Interviewer: How does an antibody grip a surface where acidic side chains, which favor water, lie beside hydrophobic patches? That is the problem on this HicB-like antitoxin domain-containing protein.

The target sequence: MKNLTFPIAIEPGSADHAFGVIVPDIPGCYAAGDTLEEAYANAKEAIEAHLDVLLDEGLPIPARRTLQEHRRNPDYADFTWGLVATRNIPALKKAVRINISLPEALVQEIDAYAQARGMSRSAFLALAAEHEMAEA

The starting antibody Fv, numbered sequentially along each chain: VH: EVQLVQSGAEVKKPGSSVKVSCKASGGTFSDDIISWVRQAPGQGLEWMGVITIIYGYTDYAQKFQGRVTITADESTSTAYMELSSLRSEDTAVYYCARIYPPSMSGDLDYWGQGTLVTVSS VL: NFMLTQPHSVSESPGKTVTISCTRSSGKIRSSYVQWYQQRPGSAPTTVIYRNKERPSGVPDRFSGSIDSSSNSASLTISGLKTEDEADYYCQSVDDNFRYIVFGGGTKLTVL

This is the structural model for those sequences.
Amino acid sequence: MKNLTFPIAIEPGSADHAFGVIVPDIPGCYAAGDTLEEAYANAKEAIEAHLDVLLDEGLPIPARRTLQEHRRNPDYADFTWGLVATRNIPALKKAVRINISLPEALVQEIDAYAQARGMSRSAFLALAAEHEMAEA
Amino acid sequence: EVQLVQSGAEVKKPGSSVKVSCKASGGTFSDDIISWVRQAPGQGLEWMGVITIIYGYTDYAQKFQGRVTITADESTSTAYMELSSLRSEDTAVYYCARIYPPSMSGDLDYWGQGTLVTVSS
Amino acid sequence: NFMLTQPHSVSESPGKTVTISCTRSSGKIRSSYVQWYQQRPGSAPTTVIYRNKERPSGVPDRFSGSIDSSSNSASLTISGLKTEDEADYYCQSVDDNFRYIVFGGGTKLTVL
């Protein structure tokens, strides 16, 4: 599965607010940062976290519009645009909820590893399972 | 122009549930992000949760997690908030409100008229 | 999560200026936008300030908003007070993950 790329709308920081990031293709997905680099990193994390929740809930992956389509929206006239590529998201056509039991220490290690790579527990487990099955 | 019209006042007994509706007009409902906010008599505003209509994505305040369910019906342009296991402390006016996206999920720019829910035995 | 703390009440005479504070307990006030709502009895709240300092159409320019990063607070300033400004005022922001809306406790403004 290829990485998904999302346009982001960025408001420059000032004395009274941080850099703000809006992800127009994912309503409700926002990020901020004290620097542009931090805002980009936090936007990637926010996008991946939002996609992970959608996957966990069995909800559809958001469709993406082009930058040109988004630039026509006057609500964002004062914003600068960027692109954020997500990590490799497993191509699950239909997510199902399952209950599993794992050792608590392993779950903590999974969460730490996934967070370092900007992914949810479920996204990590799906990717790890696909990787293991592809290996001999 | 967006308008949000809520269902009428309700009187409920403790332990029951209430489902308040919020019908949107004037705009594209699927683009809306709808929050629910309540206000007990003489008290402040209390956020309950949110739904992103197009994806059905919800978030709930921790206080209401497990008791509140927010849903939407795109065919009728209506959002719903259901609160279960009602207590007298749940007596309040319940509002729906729309979020203005460039304010980064902050600005509730259109509010419904409010629905009084009274919980008494 | 964090709290937004407002004074319970403030009062001032017509024509004067009042400032209502809104202090964030943890995290940075500047990481997200602050809104201010006016609420009269029996009515839904209406926005008087959004995005820290912007006024919706129809809100007089005597309403202004500001941010003070050093005190981790926002302020609503109303100059040229009129008796019609008597209302409850709420600040509002969102958490660092932009998932949860947080309201201040509210401030009752009395115009004497």
């Amino acid at each position: 599965m290829k990485n998904l790329t999302f346009p982001i709308a960025i408001e420059p920081g000032s004395a009274d607010h941080a850099f703000g990031v809006i992800v127009p293709d994912i309503p409700g997905c926002y990020a901020a940062g004290d620097t542009l680099e931090e805002a980009y990193a936090n936007a990637k994390e926010a996008i991946e976290a939002h996609l992970d929740v959608l996957l966990d809930e069995g909800l559809p992956i958001p469709a993406r519009r082009t930058l040109q389509e988004h630039r026509r929206n006057p609500d964002y006239a004062d914003f600068t645009w960027g692109l954020v590529a997500t990590r490799n998201i497993p191509a699950l056509k239909k997510a199902v909820r399952i209950n599993i039991s794992l050792p608590e220490a392993l779950v903590q290690e999974i969460d730490a590893y996934a967070q370092a790579r900007g992914m949810s527990r479920s996204a990590f487990l799906a990717l790890a399972a696909e990787h293991e099955m592809a290996e001999a | 122009e967006v308008q949000l019209v809520q269902s009428g006042a309700e009187v409920k007994k403790p332990g029951s549930s209430v489902k308040v509706s919020c019908k949107a007009s004037g705009g594209t409902f699927s683009d809306d992000i709808i929050s629910w906010v309540r206000q007990a008599p003489g008290q402040g505003l209390e956020w309950m949760g949110v739904i992103t209509i197009i994806y059905g994505y919800t978030d709930y305040a921790q206080k209401f997690q497990g008791r509140v369910t927010i849903t939407a019906d795109e065919s009728t342009s209506t959002a719903y908030m259901e609160l279960s296991s009602l207590r007298s402390e749940d007596t309040a006016v319940y509002y729906c409100a729309r979020i203005y996206p460039p304010s980064m999920s902050g600005d509730l720019d259109y509010w419904g008229q409010g629905t009084l829910v009274t919980v008494s035995s | 999560n964090f709290m937004l703390t407002q004074p319970h009440s403030v009062s001032e005479s017509p024509g004067k200026t009042v400032t209502i504070s809104c202090t964030r307990s943890s995290g940075k006030i500047r990481s997200s936008y602050v809104q201010w709502y006016q609420q009269r009895p029996g009515s839904a709240p209406t926005t008087v300030i959004y995005r820290n300092k912007e006024r919706p159409s129809g809100v007089p320019d005597r309403f202004s908003g500001s941010i003070d990063s050093s005190s981790n607070s926002a302020s609503l300033t109303i100059s040229g007070l009129k008796t019609e400004d008597e209302a409850d005022y709420y600040c509002q922001s969102v958490d660092d993950n932009f998932r949860y809306i947080v309201f201040g406790g509210g401030t009752k403004l009395t115009v004497l």

Designer: It needs to pair the charges while covering the patches. However believable they seem, the structures and binding effects here are all computed, not measured.

Interviewer: What happens with isoleucine in place of light-chain Arg51?

Designer: The candidate is far inferior by the score to the baseline, our best design so far. Arginine forms a salt bridge with target Glu11, which isoleucine cannot do. No reliable pose emerges, so blaming that loss is an inference.

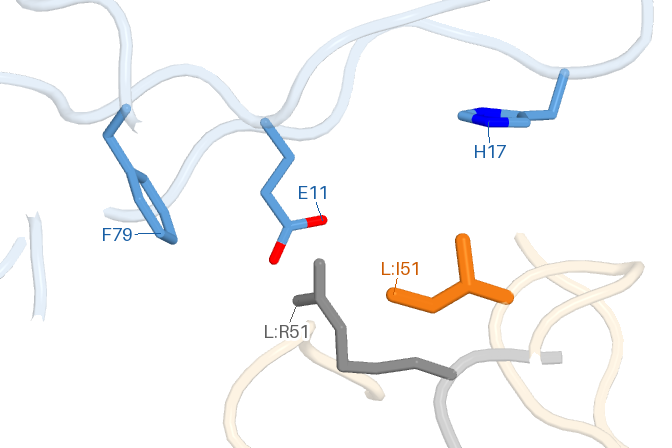
Isoleucine in place of light-chain Arg51 near target Glu11, with the old side chain gray, the new orange and target residues blue. In every panel, a dashed line is a polar contact in that particular model; the discussion ignores those that don't recur across predictions.

Interviewer: And tyrosine in place of light-chain Phe98?

Designer: It scores about level, so the baseline stays. Both rings rest against target Tyr30, Ala31 and Ala32, and the hydroxyl seems to add little.

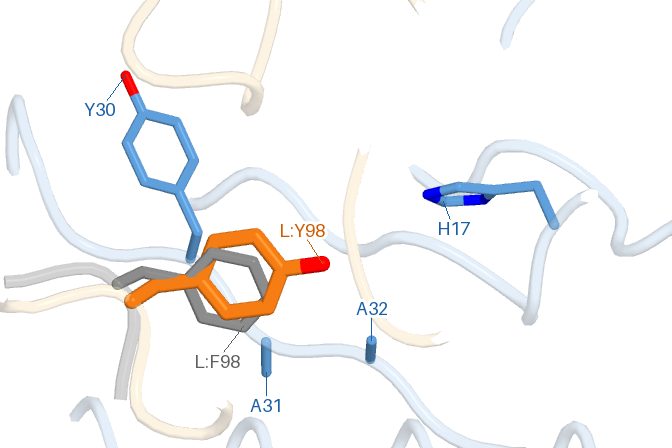
Tyrosine in place of light-chain Phe98, with target Tyr30, Ala31 and Ala32.

Interviewer: Histidine in place of heavy-chain Tyr100?

Designer: The score hardly moves. Tyrosine touches target Asp75 while histidine finds no lasting partner, suggesting that this contact contributes little.

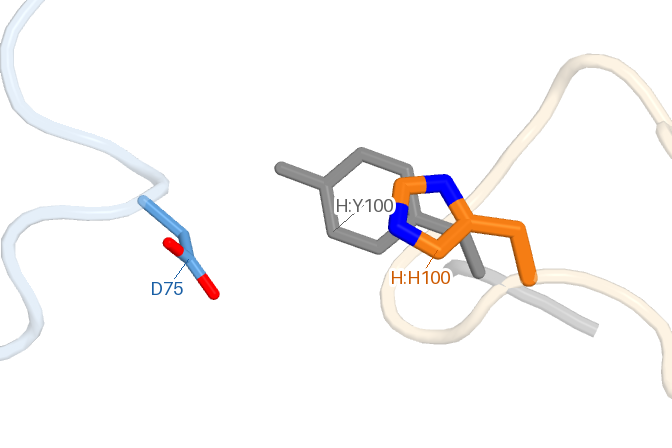
Histidine in place of heavy-chain Tyr100, with target Asp75.

Interviewer: What about asparagine in place of heavy-chain Tyr57, threonine in place of heavy-chain Ser105 and methionine in place of light-chain Arg51?

Designer: By the score, that is far inferior. The original residues meet the target's helix around His50, its Tyr30 and its Glu11, respectively. The new pose is uncertain. Removing the arginine is again a suspect, but no change is isolated.

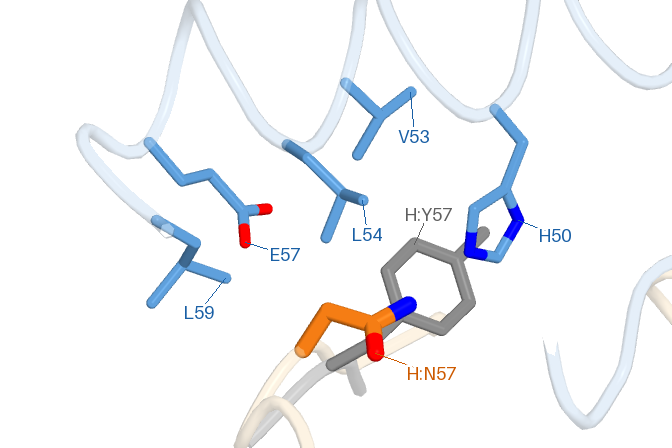
Asparagine in place of heavy-chain Tyr57, with target His50, Val53 and Leu54.

Interviewer: Phenylalanine in place of heavy-chain Tyr57, alone?

Designer: Roughly a tie. The ring keeps target Val53 and Leu54 and trades His50 for Leu59, so the hydroxyl appears dispensable.

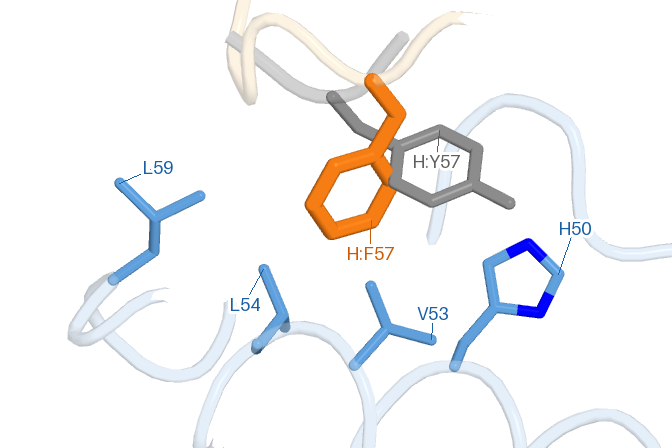
Phenylalanine in place of heavy-chain Tyr57, with target His50, Val53, Leu54 and Leu59.

Interviewer: Leucine in place of heavy-chain Gly106?

Designer: This candidate is superior by the score and becomes the baseline. Glycine has no stable contact, whereas leucine lies against target Tyr30, taking over from heavy-chain Ser105. A branched hydrocarbon probably covers that ring better than a small polar side chain.

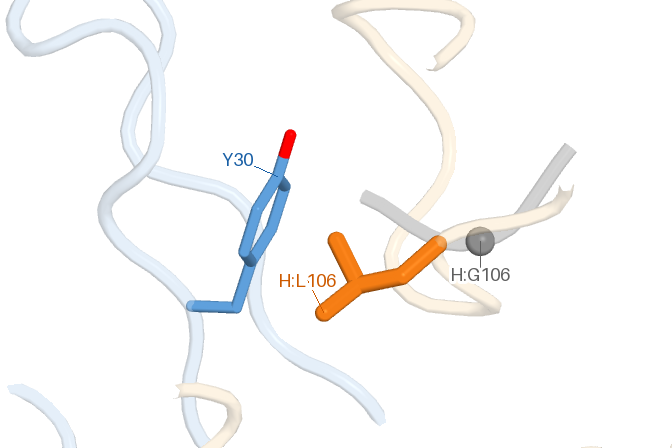
Leucine in place of heavy-chain Gly106, with target Tyr30.

Interviewer: Phenylalanine in place of heavy-chain Tyr100, with arginine in place of heavy-chain Ser103?

Designer: The score is about unchanged, and neither is kept. Either ring only grazes target Asp75. Serine brushes target Tyr30, and arginine settles on nothing.

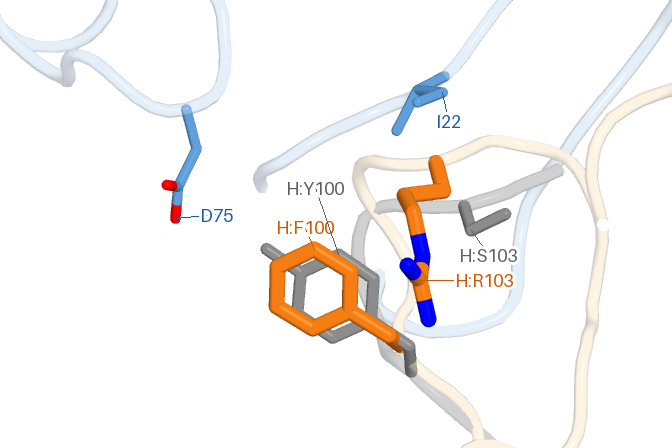
Phenylalanine and arginine in place of heavy-chain Tyr100 and Ser103, with target Ile22 and Asp75.

Interviewer: Methionine in place of heavy-chain Tyr55, and lysine in place of heavy-chain Pro102?

Designer: The pair is superior by the score, and both carry forward. Methionine keeps target Pro27, Leu54 and Pro62, and lysine keeps target Tyr76, so the contacts don't explain the gain. A positive charge near target Asp75 might help.

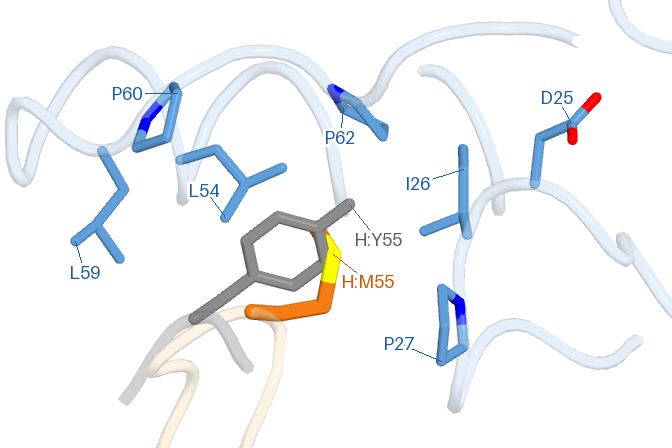
Methionine in place of heavy-chain Tyr55, with target Pro27, Leu54 and Pro62.

Interviewer: Asparagine in place of heavy-chain Thr52, plus tryptophan in place of light-chain Arg51?

Designer: Far inferior by the score. Asparagine swaps packing against target Pro27 for a hydrogen bond to its backbone, while tryptophan loses the salt bridge to target Glu11. Every candidate lacking this arginine has fallen sharply, which points to that charge pair.

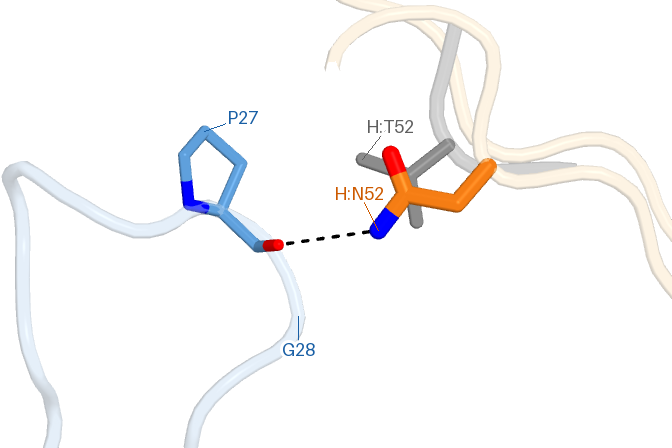
Asparagine in place of heavy-chain Thr52, with target Pro27 and Gly28.

Interviewer: Take alanine in place of heavy-chain Lys102, aspartate in place of heavy-chain Ser103 and leucine in place of light-chain Tyr33.

Designer: The score rates that inferior. Alanine only skims target Tyr76, aspartate hardly reaches target Ile22, and leucine retains target His17 but lacks tyrosine's hydrogen bond to Glu11. The lost contacts could be responsible, as could a more negative loop facing an acidic surface.

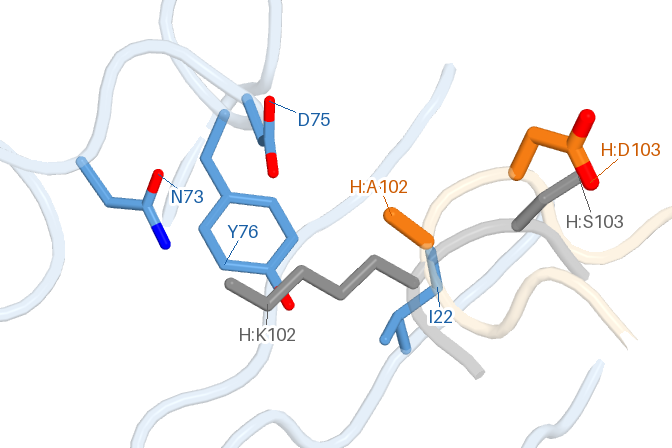
Alanine and aspartate in place of heavy-chain Lys102 and Ser103, with target Ile22, Asp75 and Tyr76.

Interviewer: How about tyrosine in place of heavy-chain Met55, arginine in place of heavy-chain Tyr57 and tryptophan in place of heavy-chain Met104?

Designer: Together they are superior by the score, giving a new baseline. Methionine at 104 covers target Gly20, Ile22 and Tyr30. Tryptophan's broad ring extends that to His17, Ala18, Phe19 and Ala32, and its NH donates a hydrogen bond to target Glu11. The restored tyrosine hydrogen-bonds to target His50 and the Pro27 backbone. Arginine preserves packing with target His50 and Val53, adding a hydrogen bond to that histidine. Any of the three may contribute.

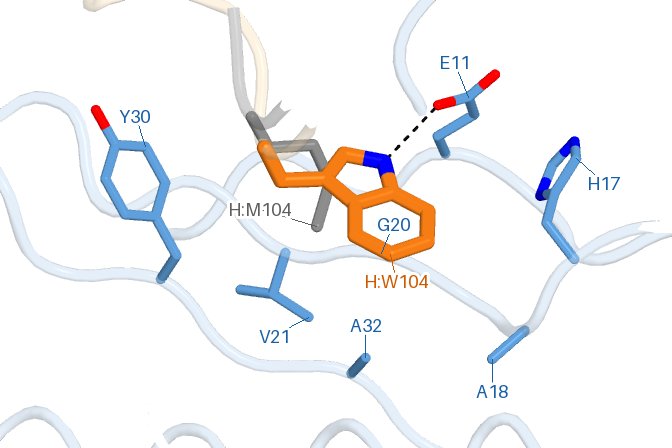
Tryptophan in place of heavy-chain Met104, with target Glu11, His17, Gly20 and Tyr30.

Interviewer: Threonine in place of heavy-chain Ser103, and proline in place of heavy-chain Trp104?

Designer: That comes out far inferior by the score. Threonine stays as peripheral as serine. Proline reaches only target Gly20, Ile22 and Tyr30 and loses the Glu11 hydrogen bond. It is the likelier cause, and may also strain the loop.

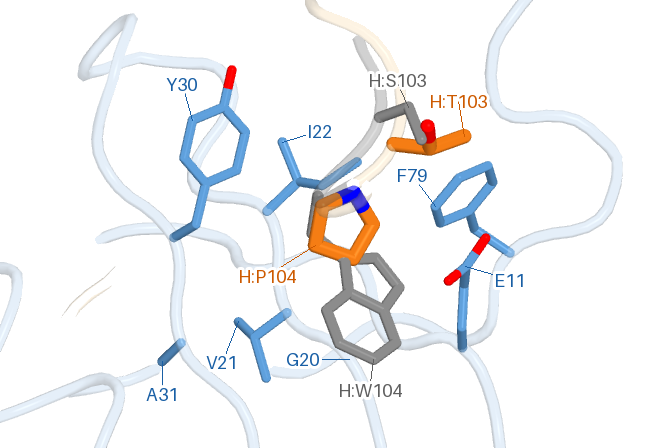
Threonine and proline in place of heavy-chain Ser103 and Trp104, with target Glu11, Gly20, Ile22 and Tyr30.

Interviewer: On the light chain, arginine in place of Lys28, serine in place of Arg30 and methionine in place of Phe98?

Designer: The combination is inferior by the score. Position 28 still pairs with target Asp34, and methionine covers the same residues as phenylalanine. Serine, however, gives up arginine's salt bridge to target Asp34 and its hydrogen bonds to the backbone of target Ser14 and His17, plausibly the main cost.

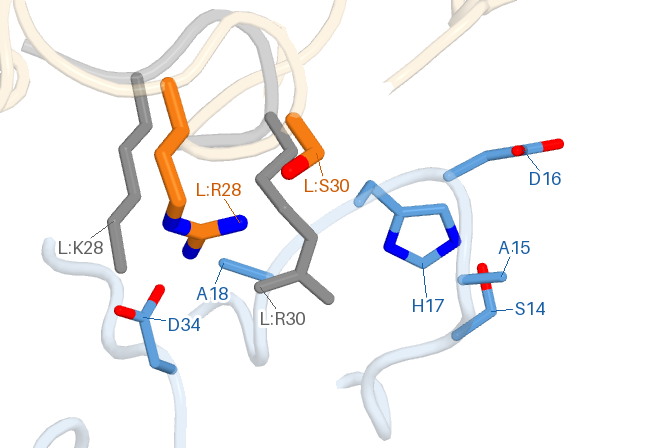
Arginine and serine in place of light-chain Lys28 and Arg30, with target Ser14, His17 and Asp34.

Interviewer: Tyrosine in place of heavy-chain Ser103, glutamate in place of light-chain Lys28 and tryptophan in place of light-chain Asn97?

Designer: About even by the score, so the baseline stands. Tyrosine engages target Glu11, Ile22 and Phe79, and tryptophan reaches target Glu45, Ala116 and Arg117, where the old residues contact little. But glutamate puts a like charge beside target Asp34, and heavy-chain Lys102 loses a salt bridge to target Asp75. Gains and losses may cancel.

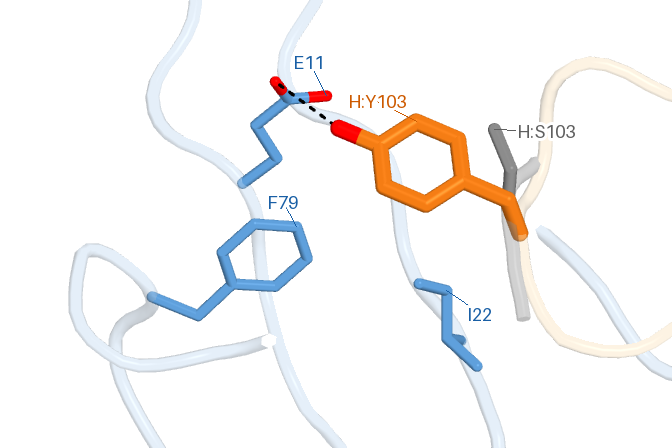
Tyrosine in place of heavy-chain Ser103, with target Glu11, Ile22 and Phe79.

Interviewer: Glutamine in place of heavy-chain Trp104?

Designer: Inferior by the score. Glutamine still hydrogen-bonds to target Glu11, but its packing shrinks to target Gly20 and Tyr30. The polar link alone appears insufficient.

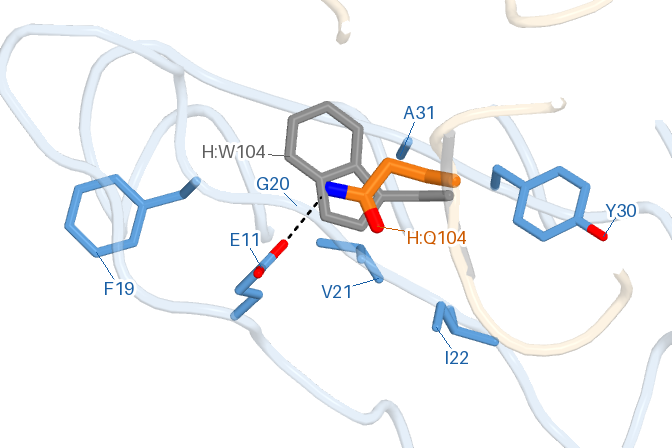
Glutamine in place of heavy-chain Trp104, with target Glu11, Gly20 and Tyr30.

Interviewer: And isoleucine in place of heavy-chain Trp104?

Designer: By the score, it too is inferior. It covers just target Gly20 and Tyr30, with no bond to Glu11. Hydrophobicity apparently cannot substitute for tryptophan's wide, flat ring.

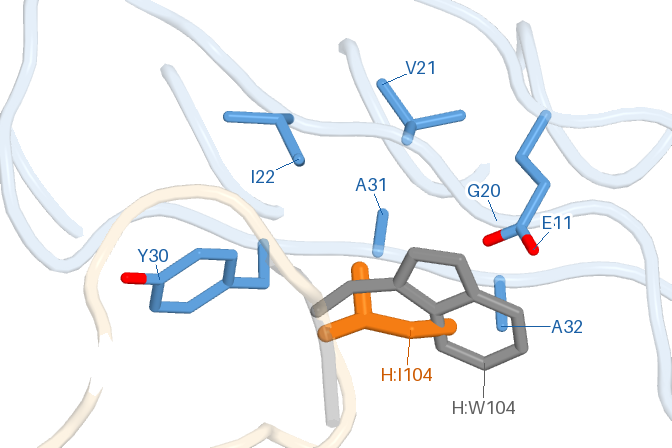
Isoleucine in place of heavy-chain Trp104, with target Glu11, Gly20 and Tyr30.

Interviewer: What of tyrosine in place of heavy-chain Ile33, leucine in place of heavy-chain Gly56 and tryptophan in place of light-chain Tyr33?

Designer: This candidate is inferior by the score. The new tyrosine turns a faint touch on target Gly28 into a hydrogen bond to its backbone, and leucine, like glycine, has no regular partner. Tryptophan still lies against target Glu11 and His17 but hydrogen-bonds to neither. That may be the cost, though packing with target Pro27, His50 and Asp75 also thins.

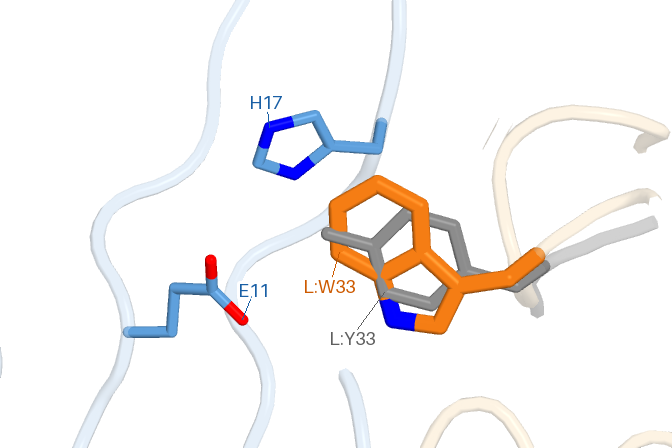
Tryptophan in place of light-chain Tyr33, with target Glu11 and His17.

Interviewer: Which design is best overall?

Designer: The one carrying heavy-chain Arg57, Lys102, Trp104 and Leu106, with the light chain unchanged. It is far superior to the start by the score, and its interface is predicted with confidence.

Its sequence: VH: EVQLVQSGAEVKKPGSSVKVSCKASGGTFSDDIISWVRQAPGQGLEWMGVITIIYGRTDYAQKFQGRVTITADESTSTAYMELSSLRSEDTAVYYCARIYPKSWSLDLDYWGQGTLVTVSS VL: NFMLTQPHSVSESPGKTVTISCTRSSGKIRSSYVQWYQQRPGSAPTTVIYRNKERPSGVPDRFSGSIDSSSNSASLTISGLKTEDEADYYCQSVDDNFRYIVFGGGTKLTVL

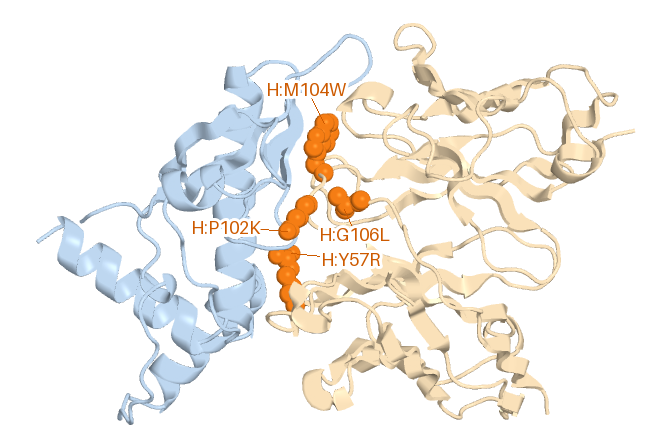
The whole final complex, target pale blue and binder pale orange, with side chains that differ from the start as orange spheres.

Interviewer: So what does this target want from a binder?

Designer: The predictions favor broad coverage of the target's strands, with tryptophan at heavy-chain 104 and leucine at 106 against target Tyr30. They favor positive partners for its acids: light-chain Arg51 for Glu11, light-chain Arg30 for Asp34 and perhaps heavy-chain Lys102 for Asp75. Light-chain Tyr33 supplies hydrogen bonds to target Glu11 and His17, while heavy-chain Tyr55 and Arg57 combine packing with hydrogen bonds around target His50. Heavy-chain 100 looks tolerant. The predictions argue against smaller side chains at heavy-chain 104, against stripping the light chain's polar contacts, and especially against replacing light-chain Arg51.